Mutational analysis of a nanobody designed against a stress-response A/B barrel protein

The target was a bacterial protein containing a stress-response A/B barrel domain. The site considered here comprised a helical surface rich in charged residues, a neighbouring β-strand and nearby loops.

Target sequence: MIKHVVMWEFKDQAAGNTKEENIELAAEKLCSLKDLVEQIKFLEVGKNINQSGAAYELVLITEFESSADLDQYQIHPEHEKVKTFIGEVAAKRVLVDYEK

Starting nanobody (VHH) sequence: DVQLVESGGGLVQAGGSLRLSCAASGFTFHRYFMYWGRQAPGKGREWVSGISWNGRNTAYASSVKGRFTISRDNAKNTLYLQMNNLKPEDTALYYCVKLLIERDPNTLRVNSNNYWGQGTQVTVSS

The predicted pose of the binder on its target:
Amino acid sequence: MIKHVVMWEFKDQAAGNTKEENIELAAEKLCSLKDLVEQIKFLEVGKNINQSGAAYELVLITEFESSADLDQYQIHPEHEKVKTFIGEVAAKRVLVDYEK
Amino acid sequence: DVQLVESGGGLVQAGGSLRLSCAASGFTFHRYFMYWGRQAPGKGREWVSGISWNGRNTAYASSVKGRFTISRDNAKNTLYLQMNNLKPEDTALYYCVKLLIERDPNTLRVNSNNYWGQGTQVTVSS
């Protein structure tokens, strides 16, 4: 199993919305991917509860059976739509992929 | 039992309008995010539009933005999709989807598939 973990910080305002609104929209769009991309075997989205300056604001945790399945996810049309929205509203993105 | 029953589909000419409805039961509707998905013949499922539990936050696929409007009536446990200026490429089976996300702010989890209705057919002729 491959774990794909992504974290974002968001712009204070983007796409005509506040940061909090965009975090909720991003979470909704990310959660919908579980139904739309068959390669996703596990999906969790979590909102940050830590108030320190080191904290990111949203995490995606996904699992795939193989690196080939992760590659298919990354080029999937529904993933590209979500990536486009998040690219408009996010300020920073980090990721870790690891084998489980 | 979660039940989602879509209605309001039909045959319409390009440029026309339809209003889809989704009657929801078996869960506390106003606590959950909802979306409309669609599937054209021979294609994969596609996200169309989503709405937060209180209706304040909405989002649209770029292909429908400006033409479609999602809304919800939490008193009637009903989700809506107003579709204007319909195009042949909008032809699909439209599904109401209950997300596993609810308004509880601290943890969003999706360990299983979200709930999908049976769908309502929209056919747009040129």

Residues were numbered sequentially along each chain, not by an antibody scheme. All structures and outcomes were computed predictions, and none was tested experimentally. Each mutant was made from, and compared with, the best design up to that point, termed the working design. Initially this was the starting nanobody, which could not be placed on the target with confidence.

If F33→Y/I101→Y/L108→P was applied to the binder, predicted binding went down. The mutations added a hydroxyl in CDR1, and an aromatic ring and a proline in CDR3. Neither parent nor mutant had a reliable pose, so contacts could not explain the decline.

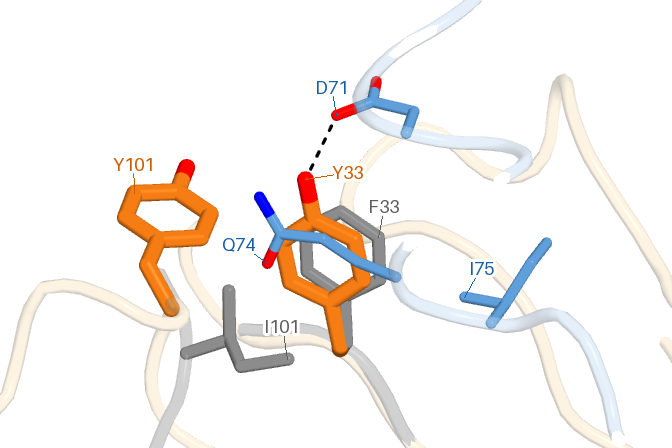
I101→Y and F33→Y near target D71, Q74 and I75, with the parent overlaid on the mutant's pose (old side chains gray, new ones orange, target residues blue). Dashes in these pictures mark polar contacts in a single prediction; some don't hold up in repeat predictions, and the text doesn't count them.

When F33→D/L99→R/P105→F was introduced into the working design, modelled binding declined. Two hydrophobic residues in CDR1 and CDR3 became charged, and a CDR3 proline gave way to phenylalanine. The binding mode remained uncertain, as did the cause.

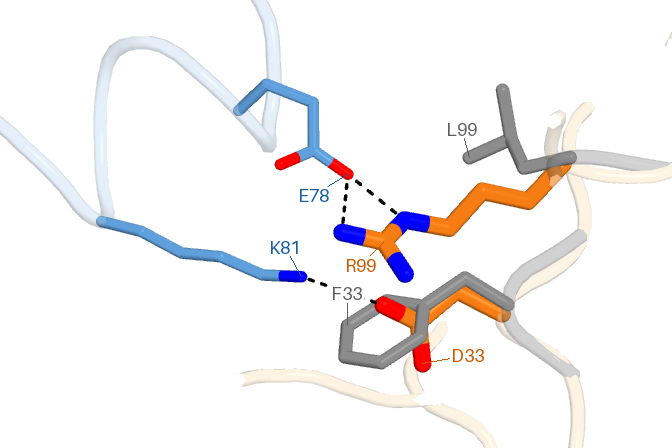
L99→R and F33→D near target E78 and K81, with the parent overlaid on the mutant's pose.

In our screen, N57→L was predicted to strengthen binding greatly. The nanobody now adopted a defined pose, with the new CDR2 leucine resting against E21 and L25 of a target helix. The target's leucine and the aliphatic stem of its glutamate probably suited a nonpolar partner better than the amide of asparagine. This mutant became the working design.

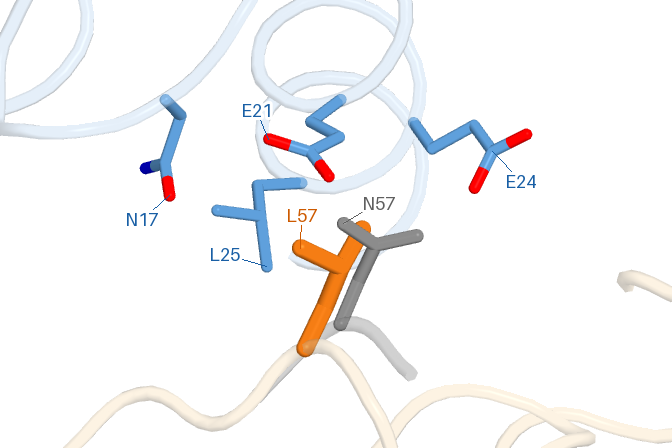
N57→L beside target N17, E21, E24 and L25.

In models of the complex, the N106→G/N113→P/N114→G mutant bound far less favorably than the working design. In the parent's CDR3, N106 paired its backbone with that of target K47, N113 hydrogen-bonded to target K34, and N114 engaged target D35 through both backbone and side chain. The mutant had no dependable pose. Flexible glycines and a constraining proline may have reshaped the loop, but their effects could not be separated.

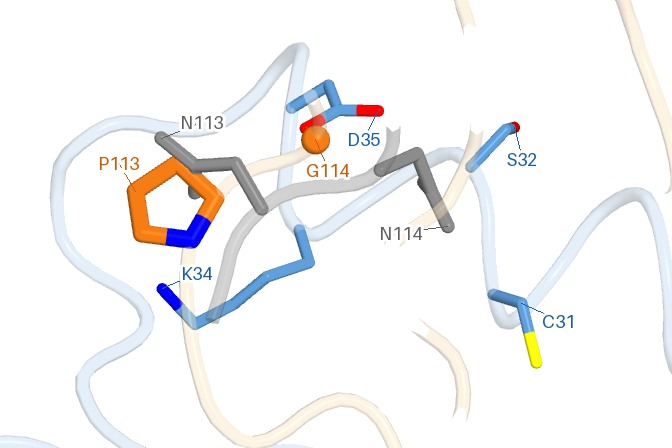
N114→G and N113→P near target C31, S32, K34 and D35.

If the binder received L57→N/P105→G/N114→S, predicted binding fell sharply. The mutations removed the leucine lying against target E21 and L25, a proline that grazed target K47, and the amide bonded to target D35, and the pose became uncertain. The reversion at position 57 was a plausible cause given its earlier effect, although the CDR3 changes may have contributed.

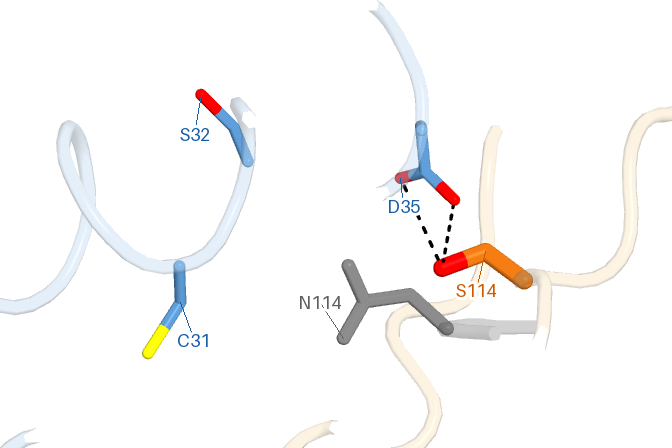
N114→S near target C31, S32 and D35.

When Y35→L was introduced, computed binding declined steeply. This CDR1 tyrosine had lain against target S32 and hydrogen-bonded to target D35, and without it the binder could not be positioned reliably. Leucine is shorter and has no hydroxyl, suggesting that this polar patch needed the reach or hydrogen bonding of tyrosine.

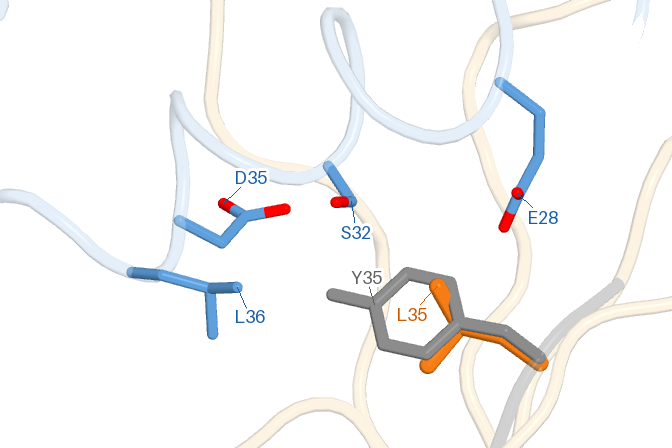
Y35→L among target E28, S32, D35 and L36.

N106→G alone was predicted to weaken binding. The main-chain hydrogen bond to target K47 survived, so the contacts did not explain the loss, though glycine may have made CDR3 more costly to order. The decline was milder than with N106→G/N113→P/N114→G, implying that the other changes had added to that penalty.

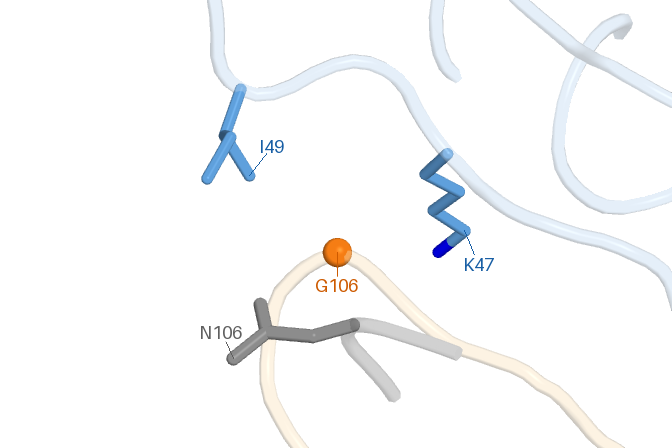
N106→G beside target K47 and I49.

In the modelled complex, the D104→T mutant bound less favorably than the working design. Neither residue at this CDR3 position made persistent contact with the target. Any explanation was therefore indirect, such as aspartate supporting a loop shape that the β-branched threonine did not.

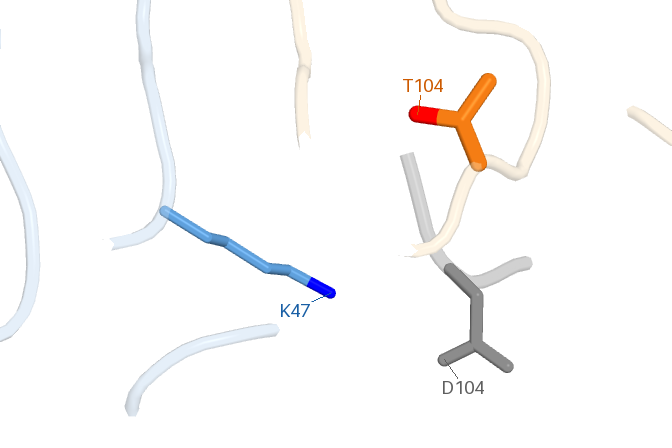
D104→T with target K47.

If L57→M was applied, predicted binding went down. Methionine met the same target residues as leucine, E21 and L25, and binder R56 even gained a salt bridge to target E21. The contacts thus offered no clear reason, but the branched, less flexible leucine may have fitted this helical surface better.

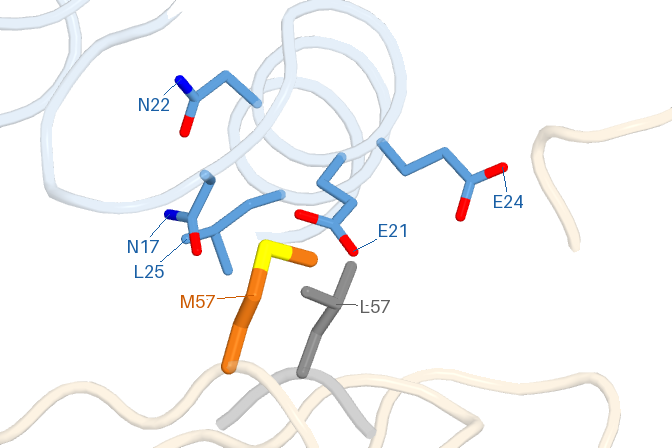
L57→M beside target N17, E21, N22, E24 and L25.

When I101→V was introduced, modelled binding held about steady. The CDR3 isoleucine had touched target A27, E28 and C31, whereas the shorter valine retained only C31. The additional reach apparently contributed little, and the working design kept I101.

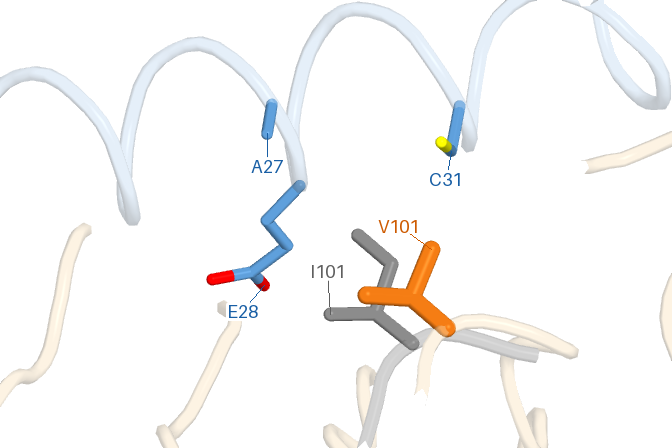
I101→V beside target A27, E28 and C31.

In our screen, F33→H/N106→D/R109→Y was predicted to weaken binding severely. Binder F33 had covered target E24 and E28, N106 had bonded to the backbone of target K47, and R109 in CDR3 had lain along target E44 and formed a salt bridge with it. No trustworthy pose remained. A more polar ring, an added negative charge and a lost salt bridge were all possible causes.

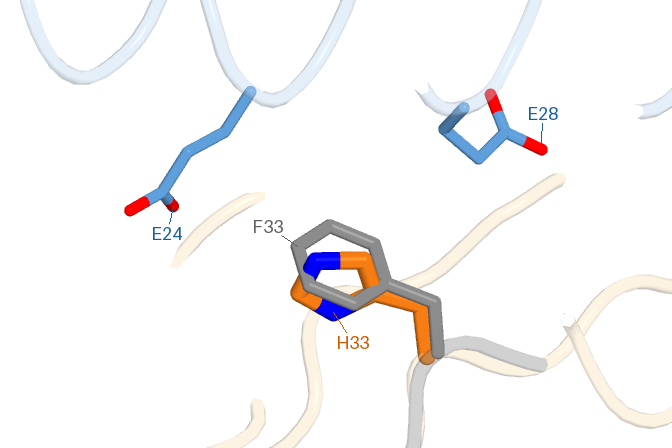
F33→H near target E24 and E28, with the mutant overlaid on the parent's pose.

In models of the complex, the A59→V/V110→Y/N114→K mutant bound much less favorably, and its placement became unreliable. Previously, A59 in CDR2 had only brushed target L25 and K29, and N114 had bonded to target D35. Binder V110 had nestled against target K34 and L43 while pairing with the L43 backbone. A bulky tyrosine could have disrupted that pairing, but it was not tested alone.

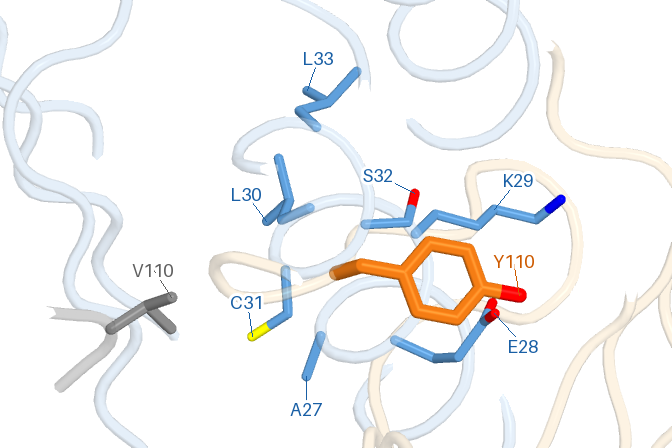
V110→Y near target residues A27 to L33, with the mutant overlaid on the parent's pose.

If F33→H/T107→H/L108→N was applied, predicted binding dropped markedly. In the parent, F33 sat on target E24 and E28, while in CDR3 T107 skimmed target E44, V45 and G46, and L108 shared a backbone hydrogen bond with target V45. The mutant lacked a well-defined pose. Asparagine can make the same backbone bond, so lost hydrophobic surface or poorer strand geometry seemed plausible, with no single mutation identifiable as the cause.

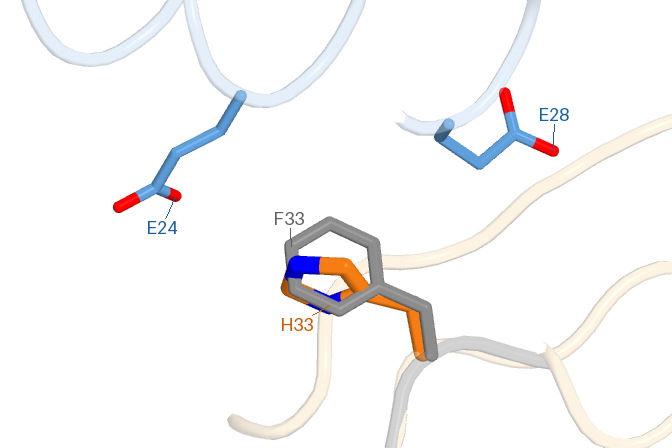
F33→H beside target E24 and E28, with the mutant superposed on the parent's pose.

When F33→D was introduced alone, computed binding declined drastically, and the pose was no longer credible. The phenyl ring had rested on target E24 and E28, whose methylene groups offer nonpolar surface despite their charged tips. Aspartate probably both forfeited that packing and repelled the glutamates. This result isolated the importance of a position previously altered only in combination.

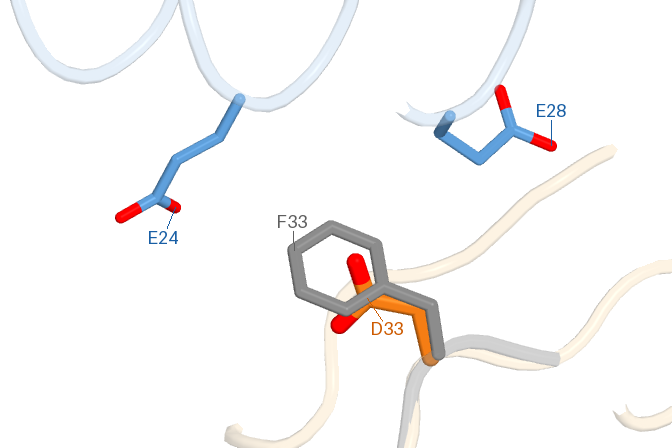
F33→D near target E24 and E28, with the mutant overlaid on the parent's pose.

P105→D was predicted to leave binding essentially unchanged. The CDR3 proline's glancing contact with target K47 became a hydrogen bond involving the backbone, and binder R109 gained packing against target F42. These additions brought no evident benefit, perhaps because the loop lost the rigidity of proline. The mutation was not carried forward.

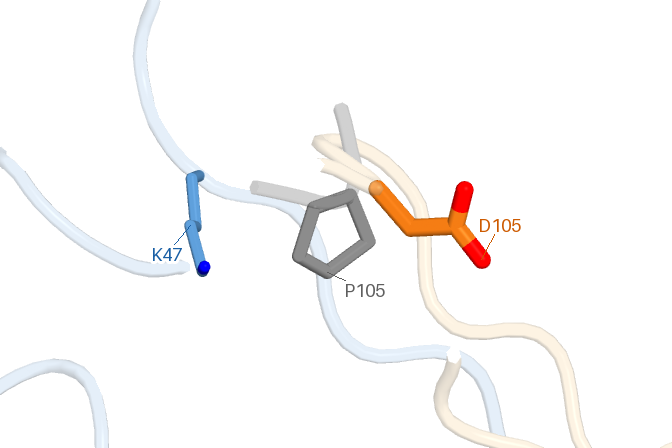
P105→D beside target K47.

In the modelled complex, the H30→S/R31→D/N114→G mutant bound more favorably than the working design, and replaced it. CDR1 positions 30 and 31 had no lasting target contact before or after. G114 gave up the asparagine's side-chain interactions with target D35 but kept the backbone hydrogen bond, and binder N113 now lay against D35. Binder Y35 left target S32 and D35 to hydrogen-bond with target E28, which also gained a salt bridge to binder R103 and lost contact with binder L99.

The gain may have come from this rearrangement, but no individual mutation could be credited. N114→G had also been part of a much poorer mutant, so the accompanying changes evidently mattered.

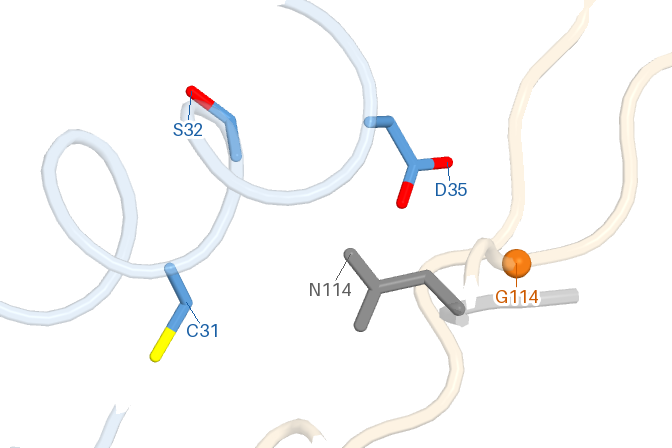
N114→G near target C31, S32 and D35.

If N106→F/R109→K/V110→I was applied to this new working design, predicted binding went down sharply. Binder N106 and V110 had paired with the backbones of target K47 and L43, respectively. N106 had also touched target I49, R109 had lain across target F42 and E44, and V110 had fitted among target C31, K34 and L43. Although two mutations were conservative, the mutant could not be placed with confidence, suggesting that this stretch of CDR3 was sensitive to side-chain shape.

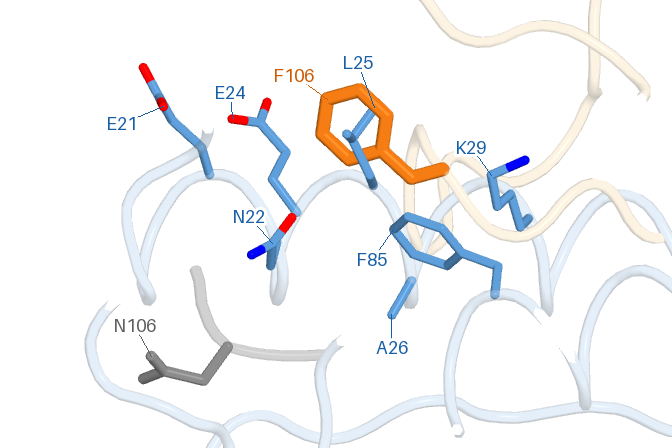
N106→F near target E21, E24, L25, K29 and F85, with the mutant overlaid on the parent's pose.

The best design overall carried H30→S/R31→D/N57→L/N114→G. It was predicted to bind far better than the starting nanobody, although confidence in its interface was moderate.

Final sequence: DVQLVESGGGLVQAGGSLRLSCAASGFTFSDYFMYWGRQAPGKGREWVSGISWNGRLTAYASSVKGRFTISRDNAKNTLYLQMNNLKPEDTALYYCVKLLIERDPNTLRVNSNGYWGQGTQVTVSS

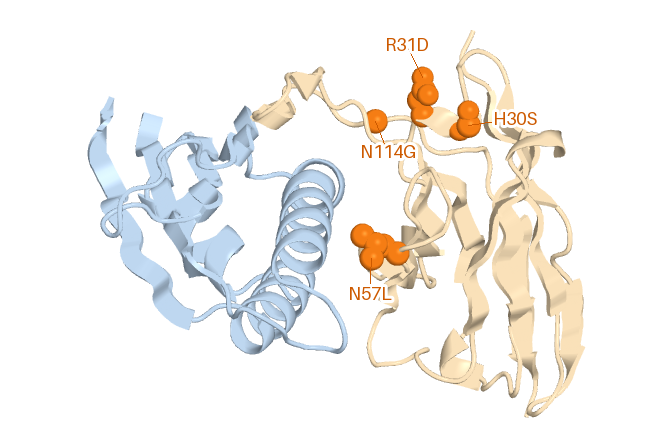
The final complex, with the target pale blue, the binder pale orange and side chains differing from the start as orange spheres.

Taken together, the predictions favored nonpolar packing against the target's helical face. The best-supported binder residues were leucine at 57, against target E21, E24 and L25; phenylalanine at 33, over target E24 and E28; and a hydrogen-bonding tyrosine at 35. Binder L99, I101, L108 and V110 clustered around target C31, with valine tolerated at 101, and binder R103 complemented the charge of target E28.

The favored models also paired the backbone of CDR3 residues 106, 108 and 110 with target K47, V45 and L43, and engaged target D35 through binder N113, G114 and W116. Framework E46 formed a salt bridge with target K81 despite lying near the like-charged target E78, but was never varied. The predictions disfavored aspartate at binder position 33, leucine at 35, asparagine or methionine at 57, threonine at 104 and glycine at 106, as well as every combination tried that altered the strand-pairing segment from 106 to 110.